Researcher: The target is a bacterial DUF4258 domain-containing protein: MKLKYTEHLENRLKLRKIDHDLPGKIFEQANEVYYDDETKYYVAIMEVNLYNKKRDVMVAFDYEDDIVKLLTIHPLKEGQKENRVRNGRWRKA

The starting nanobody, numbered sequentially along its chain, is: QLQLVESGGGLVQAGGSMRLSCAASRNIEDDFMGWHRQAPGKQRELVAKIYGDVAGYADSVKGRFTISRDNTKNTVYLQMNSLKVEDTAVYYCAAVDYAEREDYWGQGTQVTVSS

Computed backbone of the complex, before any changes:
């Protein structure tokens, strides 16, 4: 399965000054992967150092044939993951 | 905050075409945009989604519907072709802003396809 960054993700990494390798690292190493029933995208979550603080960071991704497309990256606010899982929005993938 | 307003719905004969618009109150370039629909007695379903230049569709509409956006007008469109009676539903525009942990929904626009 091939991994690709979208042009939007590339631009976001530059704009937000996030290390280019971080989305791929999260995708490959995350133990928590969810499916977002509302958007129909996948979400990988891992605790990483970002902006000099340990925080949960999510990467949204989808499949197109045999390609995994990484779409965007965001730090999560406290409780956001748990709330989405609790209400059935994010289901363990 | 984000407000979404759908327009363009109405009555159309089967086989016809219709274009829905979703006007956003701010730039939506970073939002996960989608069109959902809900027919009477059915659960709401995602029919089309777009983020950046990546679009996706439900199998029931693939090849007939096209989602697009114009960031200069903060607007998302749903072009619906070869309409079927089964496409009759209220169509909702939705945005998900993962950065702000917020979901936004329009009030919906009715699409009725007559045979």
């Amino acid at each position: 399965m091939k991994l690709k960054y979208t042009e939007h993700l590339e631009n976001r990494l530059k704009l937000r000054k996030i290390d280019h390798d971080l989305p791929g690292k999260i995708f490959e190493q995350a133990n928590e992967v969810y499916y977002d029933d509302e958007t129909k995208y996948y979400v990988a979550i891992m605790e990483v150092n970002l902006y000099n603080k340990k925080r949960d960071v999510m990467v949204a991704f989808d499949y197109e044939d045999d390609i995994v497309k990484l779409l965007t990256i965001h730090p999560l606010k406290e409780g956001q993951k748990e709330n989405r899982v609790r209400n059935g929005r994010w289901r363990k993938a | 905050q984000l407000q979404l307003v759908e327009s363009g719905g109405g009555l159309v004969q089967a086989g016809g075409s219709m274009r829905l618009s979703c006007a956003a109150s701010r730039n939506i370039e970073d939002d996960f945009m989608g069109w959902h629909r809900q027919a009477p007695g059915k659960q709401r379903e995602l029919v089309a989604k777009i983020y950046g230049d990546v679009a996706g569709y439900a199998d029931s509409v693939k090849g007939r519907f096209t989602i697009s956006r114009d960031n200069t007008k903060n607007t998302v469109y749903l072009q619906m072709n070869s309409l079927k009676v089964e496409d009759t539903a209220v169509y909702y525009c939705a945005a998900v802003d993962y950065a702000e942990r917020e979901d936004y929904w329009g009030q919906g626009t009715q699409v009725t396809v007559s045979s």

Modeller: None of these binders has been made or tested, so all structures and binding effects are predictions.

Researcher: The first design is Tyr51Glu/Arg101Lys. In the binder's CDR2, Tyr51 hydrogen-bonds to target His8 and Thr72 and rests against Leu71. In CDR3, Arg101 touches target Lys77 and Gln80 and bonds to the Glu78 backbone. What happens?

Modeller: Predicted binding is far weaker than for the start, and the binder has no reliable placement. Putting a charge where a ring meets target Leu71 may be costly, but the two swaps cannot be separated here.

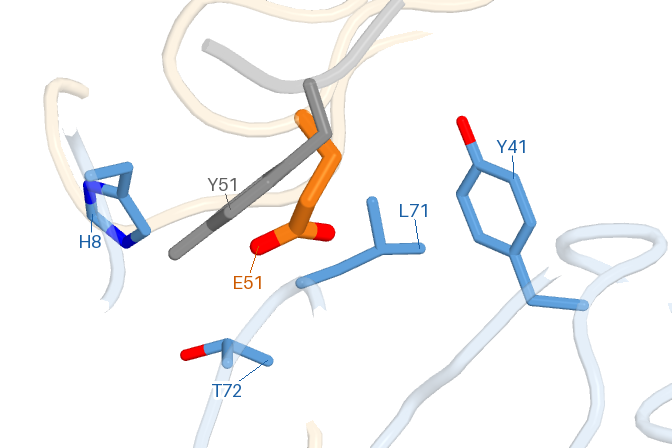
Tyr51Glu, with the old side chain gray, the new one orange, and target His8, Tyr41, Leu71 and Thr72 blue. Each close-up shows one of several predicted models, with close polar atoms joined by dashes; only those that persist from model to model count as bonds in the text.

Researcher: What about Lys49Trp? This CDR2 lysine forms a salt bridge with target Asp62, bonds to the Lys40 backbone and lies along Lys40 and Tyr41.

Modeller: Computed binding goes down sharply from the start, again without a dependable pose. Tryptophan cannot supply the salt bridge and is probably too bulky here.

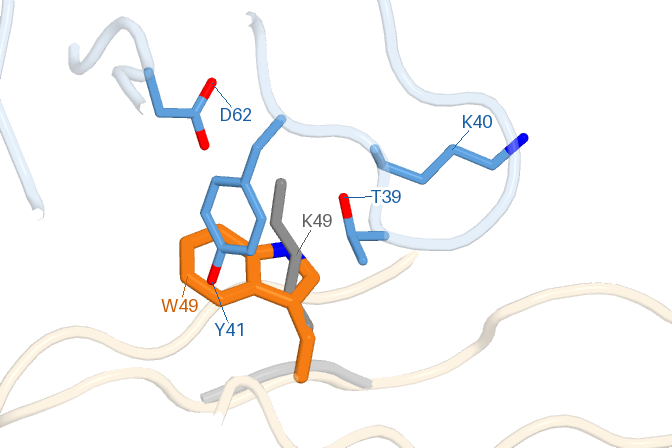
Lys49Trp laid onto the earlier pose, beside target Lys40, Tyr41 and Asp62.

Researcher: And Arg101Gly, removing the side chain that lies against target Lys77 and Gln80?

Modeller: Predicted affinity rises greatly, making this the best design so far and the base for further swaps. The glycine backbone hydrogen-bonds to target Arg84. With target Lys77 and Arg84 nearby, shedding a positive charge probably relieves repulsion.

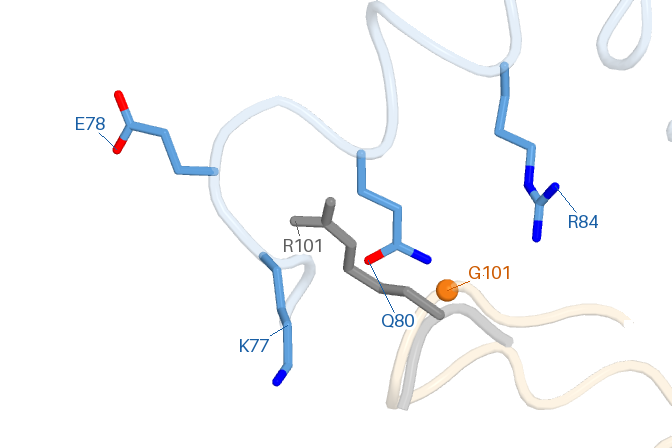
Arg101Gly with target Lys77, Glu78, Gln80 and Arg84.

Researcher: Val54Asp changes a CDR2 residue that touches target Leu71. How does it compare?

Modeller: It is predicted to be tolerated, with little change, and is not kept. Asp54 still meets target Leu71, adding a hydrogen bond to Tyr41 and a salt bridge with Lys69. Its closeness to the negative target Asp62 may cancel those gains.

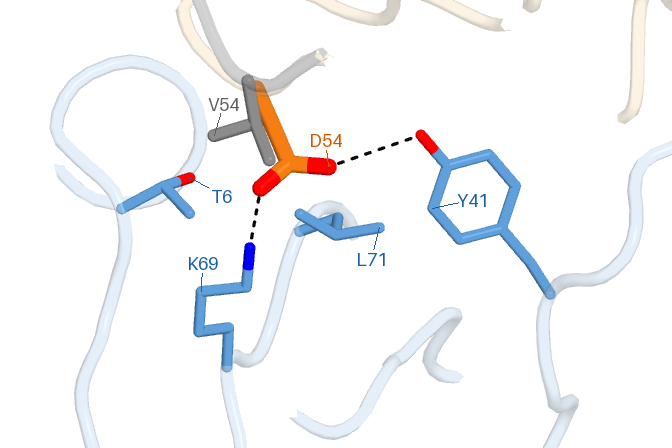
Val54Asp with target Thr6, Tyr41, Lys69 and Leu71.

Researcher: What does Lys49Pro do, at the position paired with target Asp62?

Modeller: This is expected to be a much weaker binder than the best design so far. The nanobody sits differently, with Pro49 against target Leu15 and Arg16. Both replacements disturb the pose, suggesting that lysine's salt bridge and hydrogen bond anchor it.

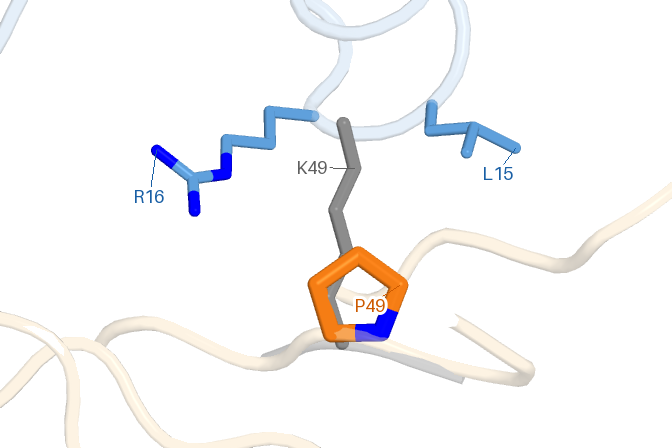
Lys49Pro with the old binder laid onto the new pose, near target Leu15 and Arg16.

Researcher: In CDR2, Gly52 only grazes target His8. What about Gly52Leu?

Modeller: Predicted affinity falls steeply. Leucine makes fuller contact with target His8, but binder Tyr51 loses its hydrogen bond to target Thr72. The loop may need glycine's small size or flexibility to position that tyrosine.

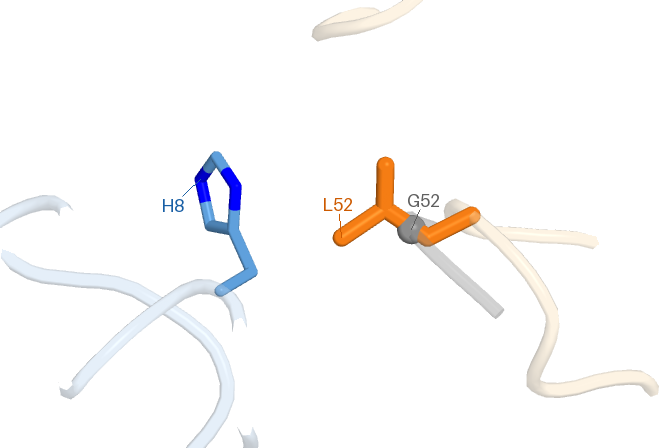
Gly52Leu beside target His8.

Researcher: Asp103 in CDR3 forms salt bridges with target Arg84 and Arg89, while sitting near the like-charged Glu38. How does Asp103Phe fare?

Modeller: It is predicted to be severely damaging. The ring leans on target Glu38, both salt bridges vanish, and binder Phe32 leaves target Ala60 and Thr72. Pairing with the arginines seems to outweigh any repulsion from the glutamate.

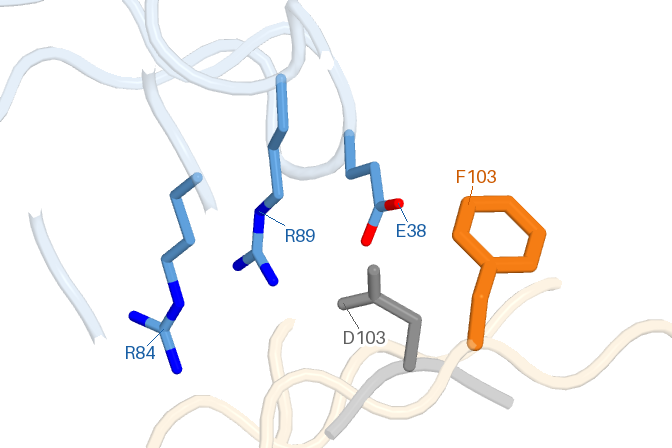
Asp103Phe with target Glu38, Arg84 and Arg89.

Researcher: Next is Tyr98Phe, in CDR3. The tyrosine hydrogen-bonds to target Asp36 and Thr39, touches Met58 and Trp90, and bonds through its backbone to Gln80.

Modeller: Predicted binding is weaker. Phe98 keeps the backbone bond and lies against target Met58, Thr72 and His74, but has no hydroxyl for Asp36 and Thr39. That group probably helps hold the ring in place.

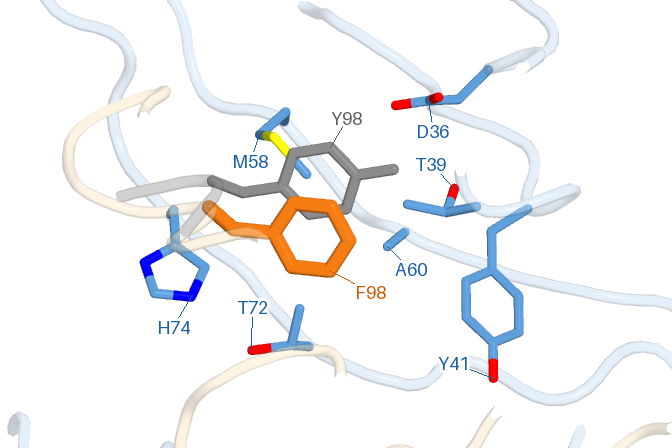
Tyr98Phe with target Asp36, Thr39, Met58, Thr72 and His74.

Researcher: What of Tyr51Ser, where the tyrosine meets target His8, Leu71 and Thr72?

Modeller: Computed binding goes down. Serine only brushes target Tyr41 and Leu71, and the hydrogen bonds to His8 and Thr72 are gone. A hydroxyl apparently does little without the ring's reach and surface.

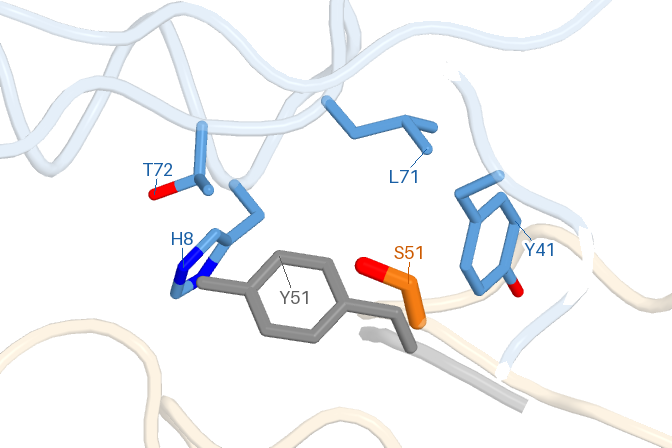
Tyr51Ser with target His8, Tyr41, Leu71 and Thr72.

Researcher: And Tyr98Ala, shortening the side chain that reaches target Asp36, Thr39, Met58 and Trp90?

Modeller: Predicted affinity falls a long way, further than with phenylalanine. Alanine touches just target His74, and binder Gly101 loses its bond to target Arg84. The comparison suggests that the ring contributes beyond carrying the hydroxyl.

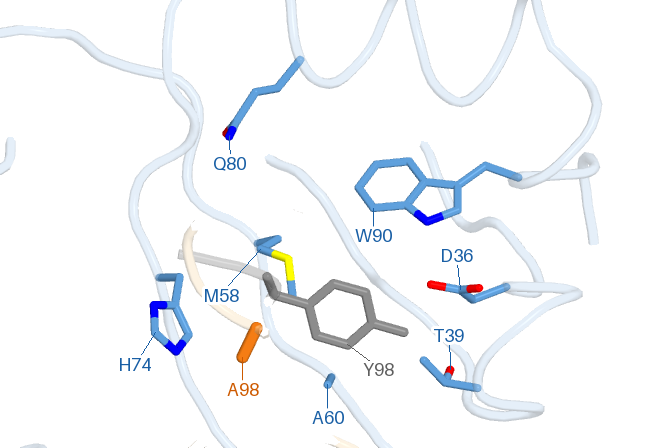
Tyr98Ala with target Asp36, Thr39, Met58, His74 and Trp90.

Researcher: Phe32 in CDR1 nestles among target Tyr41, Ala60, Leu71 and Thr72. What happens with Phe32Asp?

Modeller: The design is expected to be a far weaker binder, and no trustworthy pose emerges. Burying a carboxylate against this largely nonpolar patch would probably strip away its water without offering a charged partner.

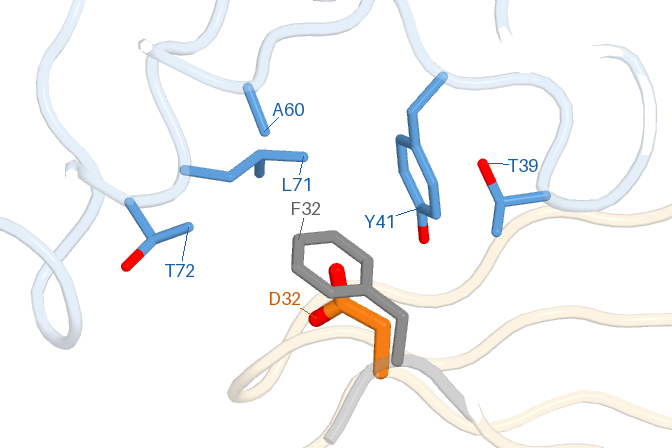
Phe32Asp laid onto the earlier pose, among target Tyr41, Ala60, Leu71 and Thr72.

Researcher: Phe32Leu/Val54Asp changes that same ring, along with the valine beside target Leu71. What is the result?

Modeller: Predicted binding is about the same, so neither swap is carried forward. Leu32 contacts target Thr39 and Tyr41, and Asp54 again engages target Tyr41, Lys69 and Leu71. Since Val54Asp alone is neutral, position 32 seems to accept another hydrophobic residue. Binder Tyr98 also loses its bond to target Asp36, so that bond may be dispensable or compensated.

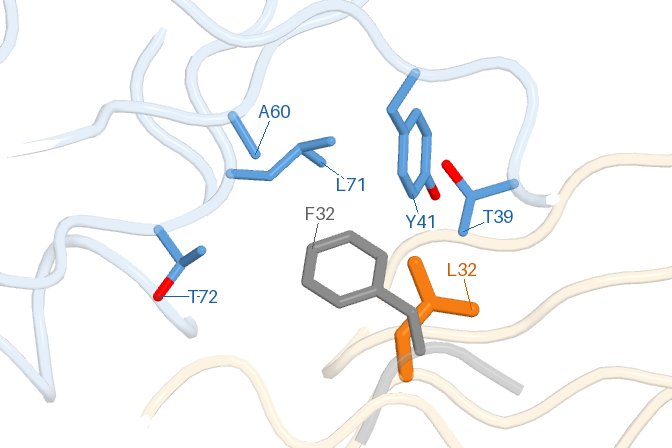
Phe32Leu with target Thr39, Tyr41, Ala60, Leu71 and Thr72.

Researcher: Consider Tyr98Met/Gly101Arg. The tyrosine bonds to target Asp36 and Thr39, and the glycine backbone to target Arg84.

Modeller: Together they are predicted to be highly damaging. Met98 retains target Met58 and the backbone bond to Gln80, but loses the hydroxyl's bonds. Arg101 presses against target Gln80 and the like-charged Arg84, which loses its salt bridge with binder Asp103. Earlier designs suggest that both swaps contribute, in unknown shares.

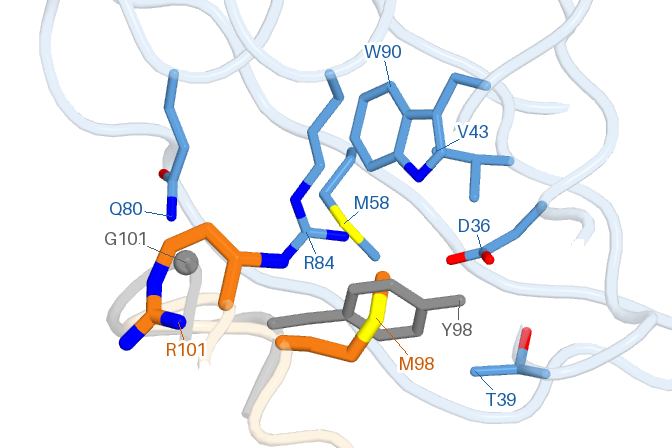
Tyr98Met/Gly101Arg with target Asp36, Thr39, Met58, Gln80 and Arg84.

Researcher: Tyr98Gln puts an amide in place of the phenol that meets target Asp36, Thr39 and Met58. How does that do?

Modeller: Computed binding goes down heavily. Glutamine hydrogen-bonds to target Arg12, Thr72 and His74 instead, while binder Gly101 lets go of target Arg84. New polar contacts apparently cannot replace the tyrosine's fit.

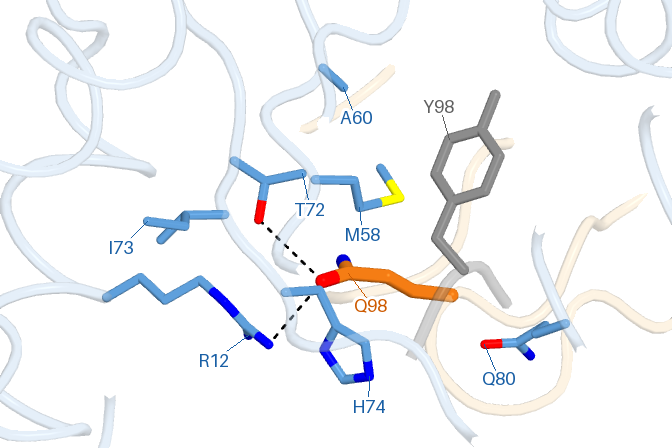
Tyr98Gln with target Arg12, Met58, Thr72 and His74.

Researcher: Val96 in CDR3 rests on target Thr39. What about Val96Arg?

Modeller: Predicted binding is much weaker. Arginine gains a salt bridge with target Glu38 but approaches the positive Arg89, and binder His36 and Trp105 both lose contact with that glutamate. Repulsion and crowding probably cost more than the new pair provides.

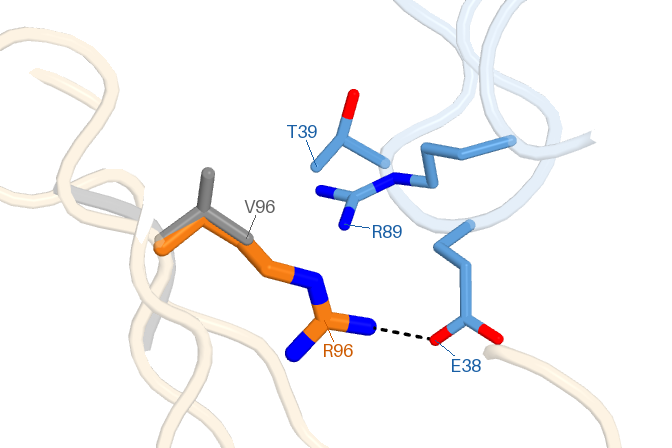
Val96Arg with target Glu38, Thr39 and Arg89.

Researcher: And Asp31Leu/Val54Asp? Asp31 in CDR1 has no consistent contact with the target, while Val54 touches target Leu71.

Modeller: The pair is predicted to be advantageous, and joins Gly101 in the best design so far. Asp54 bonds to target Tyr41 and pairs with Lys69, still touching Leu71 and lying near Asp62. Val54Asp alone changes little, which points to Leu31 or the combination. Yet Leu31 has no lasting target contact either, so the contacts do not explain the gain.

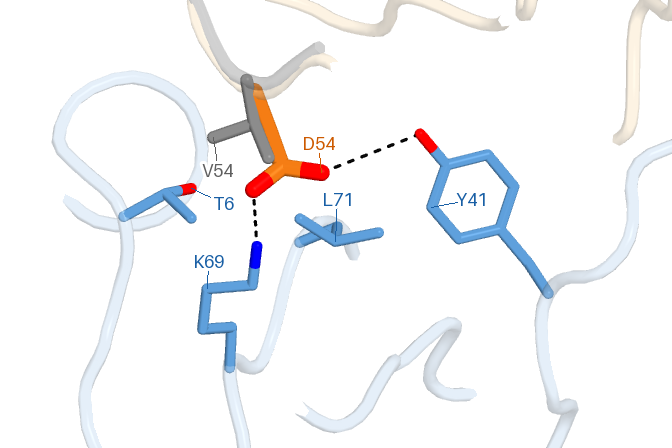
Val54Asp beside target Thr6, Tyr41, Lys69 and Leu71.

Researcher: On that design, what does Gly101Gln do, where the backbone bonds to target Arg84?

Modeller: Predicted affinity rises, and this becomes the best design so far. Gln101 keeps the backbone bond, adds a side-chain hydrogen bond to target Arg84, and settles against Leu76, Gln80 and Trp90. There seems to be room for a long neutral side chain, which supports charge as arginine's drawback here.

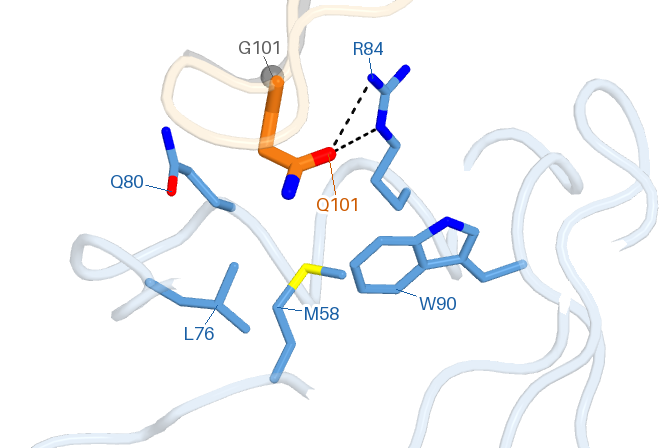
Gly101Gln with target Leu76, Gln80, Arg84 and Trp90.

Researcher: Asp30 in CDR1 now lies against target His8. How does Asp30Tyr compare?

Modeller: It is expected to be a much weaker binder, so Asp30 stays. Tyrosine also touches target His8, but binder Phe32 shifts, Lys49 loses its bond to the target Thr39 backbone, and binder Tyr51 leaves target Tyr41. The larger residue may unsettle its neighbours, though the contacts give no clear cause.

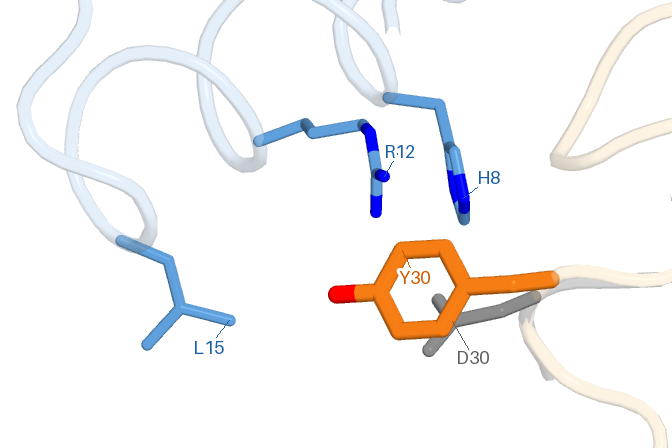
Asp30Tyr with target His8, Arg12 and Leu15.

Researcher: Which design ranks highest overall?

Modeller: Asp31Leu/Val54Asp/Arg101Gln, with a confidently modelled interface and far stronger predicted binding than the start. Its sequence is: QLQLVESGGGLVQAGGSMRLSCAASRNIEDLFMGWHRQAPGKQRELVAKIYGDDAGYADSVKGRFTISRDNTKNTVYLQMNSLKVEDTAVYYCAAVDYAEQEDYWGQGTQVTVSS

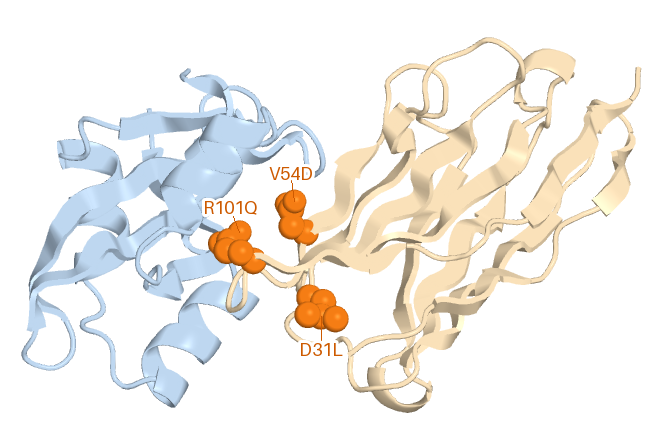
The whole final complex, with the target pale blue, the binder pale orange, and side chains that differ from the start as orange spheres.

Researcher: What does this target want from a binder?

Modeller: The predictions favor hydrophobic and aromatic side chains over the target's strands. That means phenylalanine at binder position 32, with leucine tolerated alongside Asp54, and tyrosine at 51 against target Leu71 and Thr72. Position 98 also favors tyrosine, with its ring on target Met58 and its hydroxyl toward Asp36 and Thr39.

Around these, they favor matched charges: binder Lys49 with target Asp62, and binder Asp103 with target Arg84 and Arg89. Position 101 does best uncharged, with glutamine ahead of glycine. Binder Leu31 and Asp54 are favored together, although Asp54 alone makes little difference.

They argue against an acid at binder position 32, arginine at 96 or 101, and added bulk at 30 or 52. A new salt bridge or hydrogen bond is not expected to help if it displaces neighbouring contacts or brings like charges together.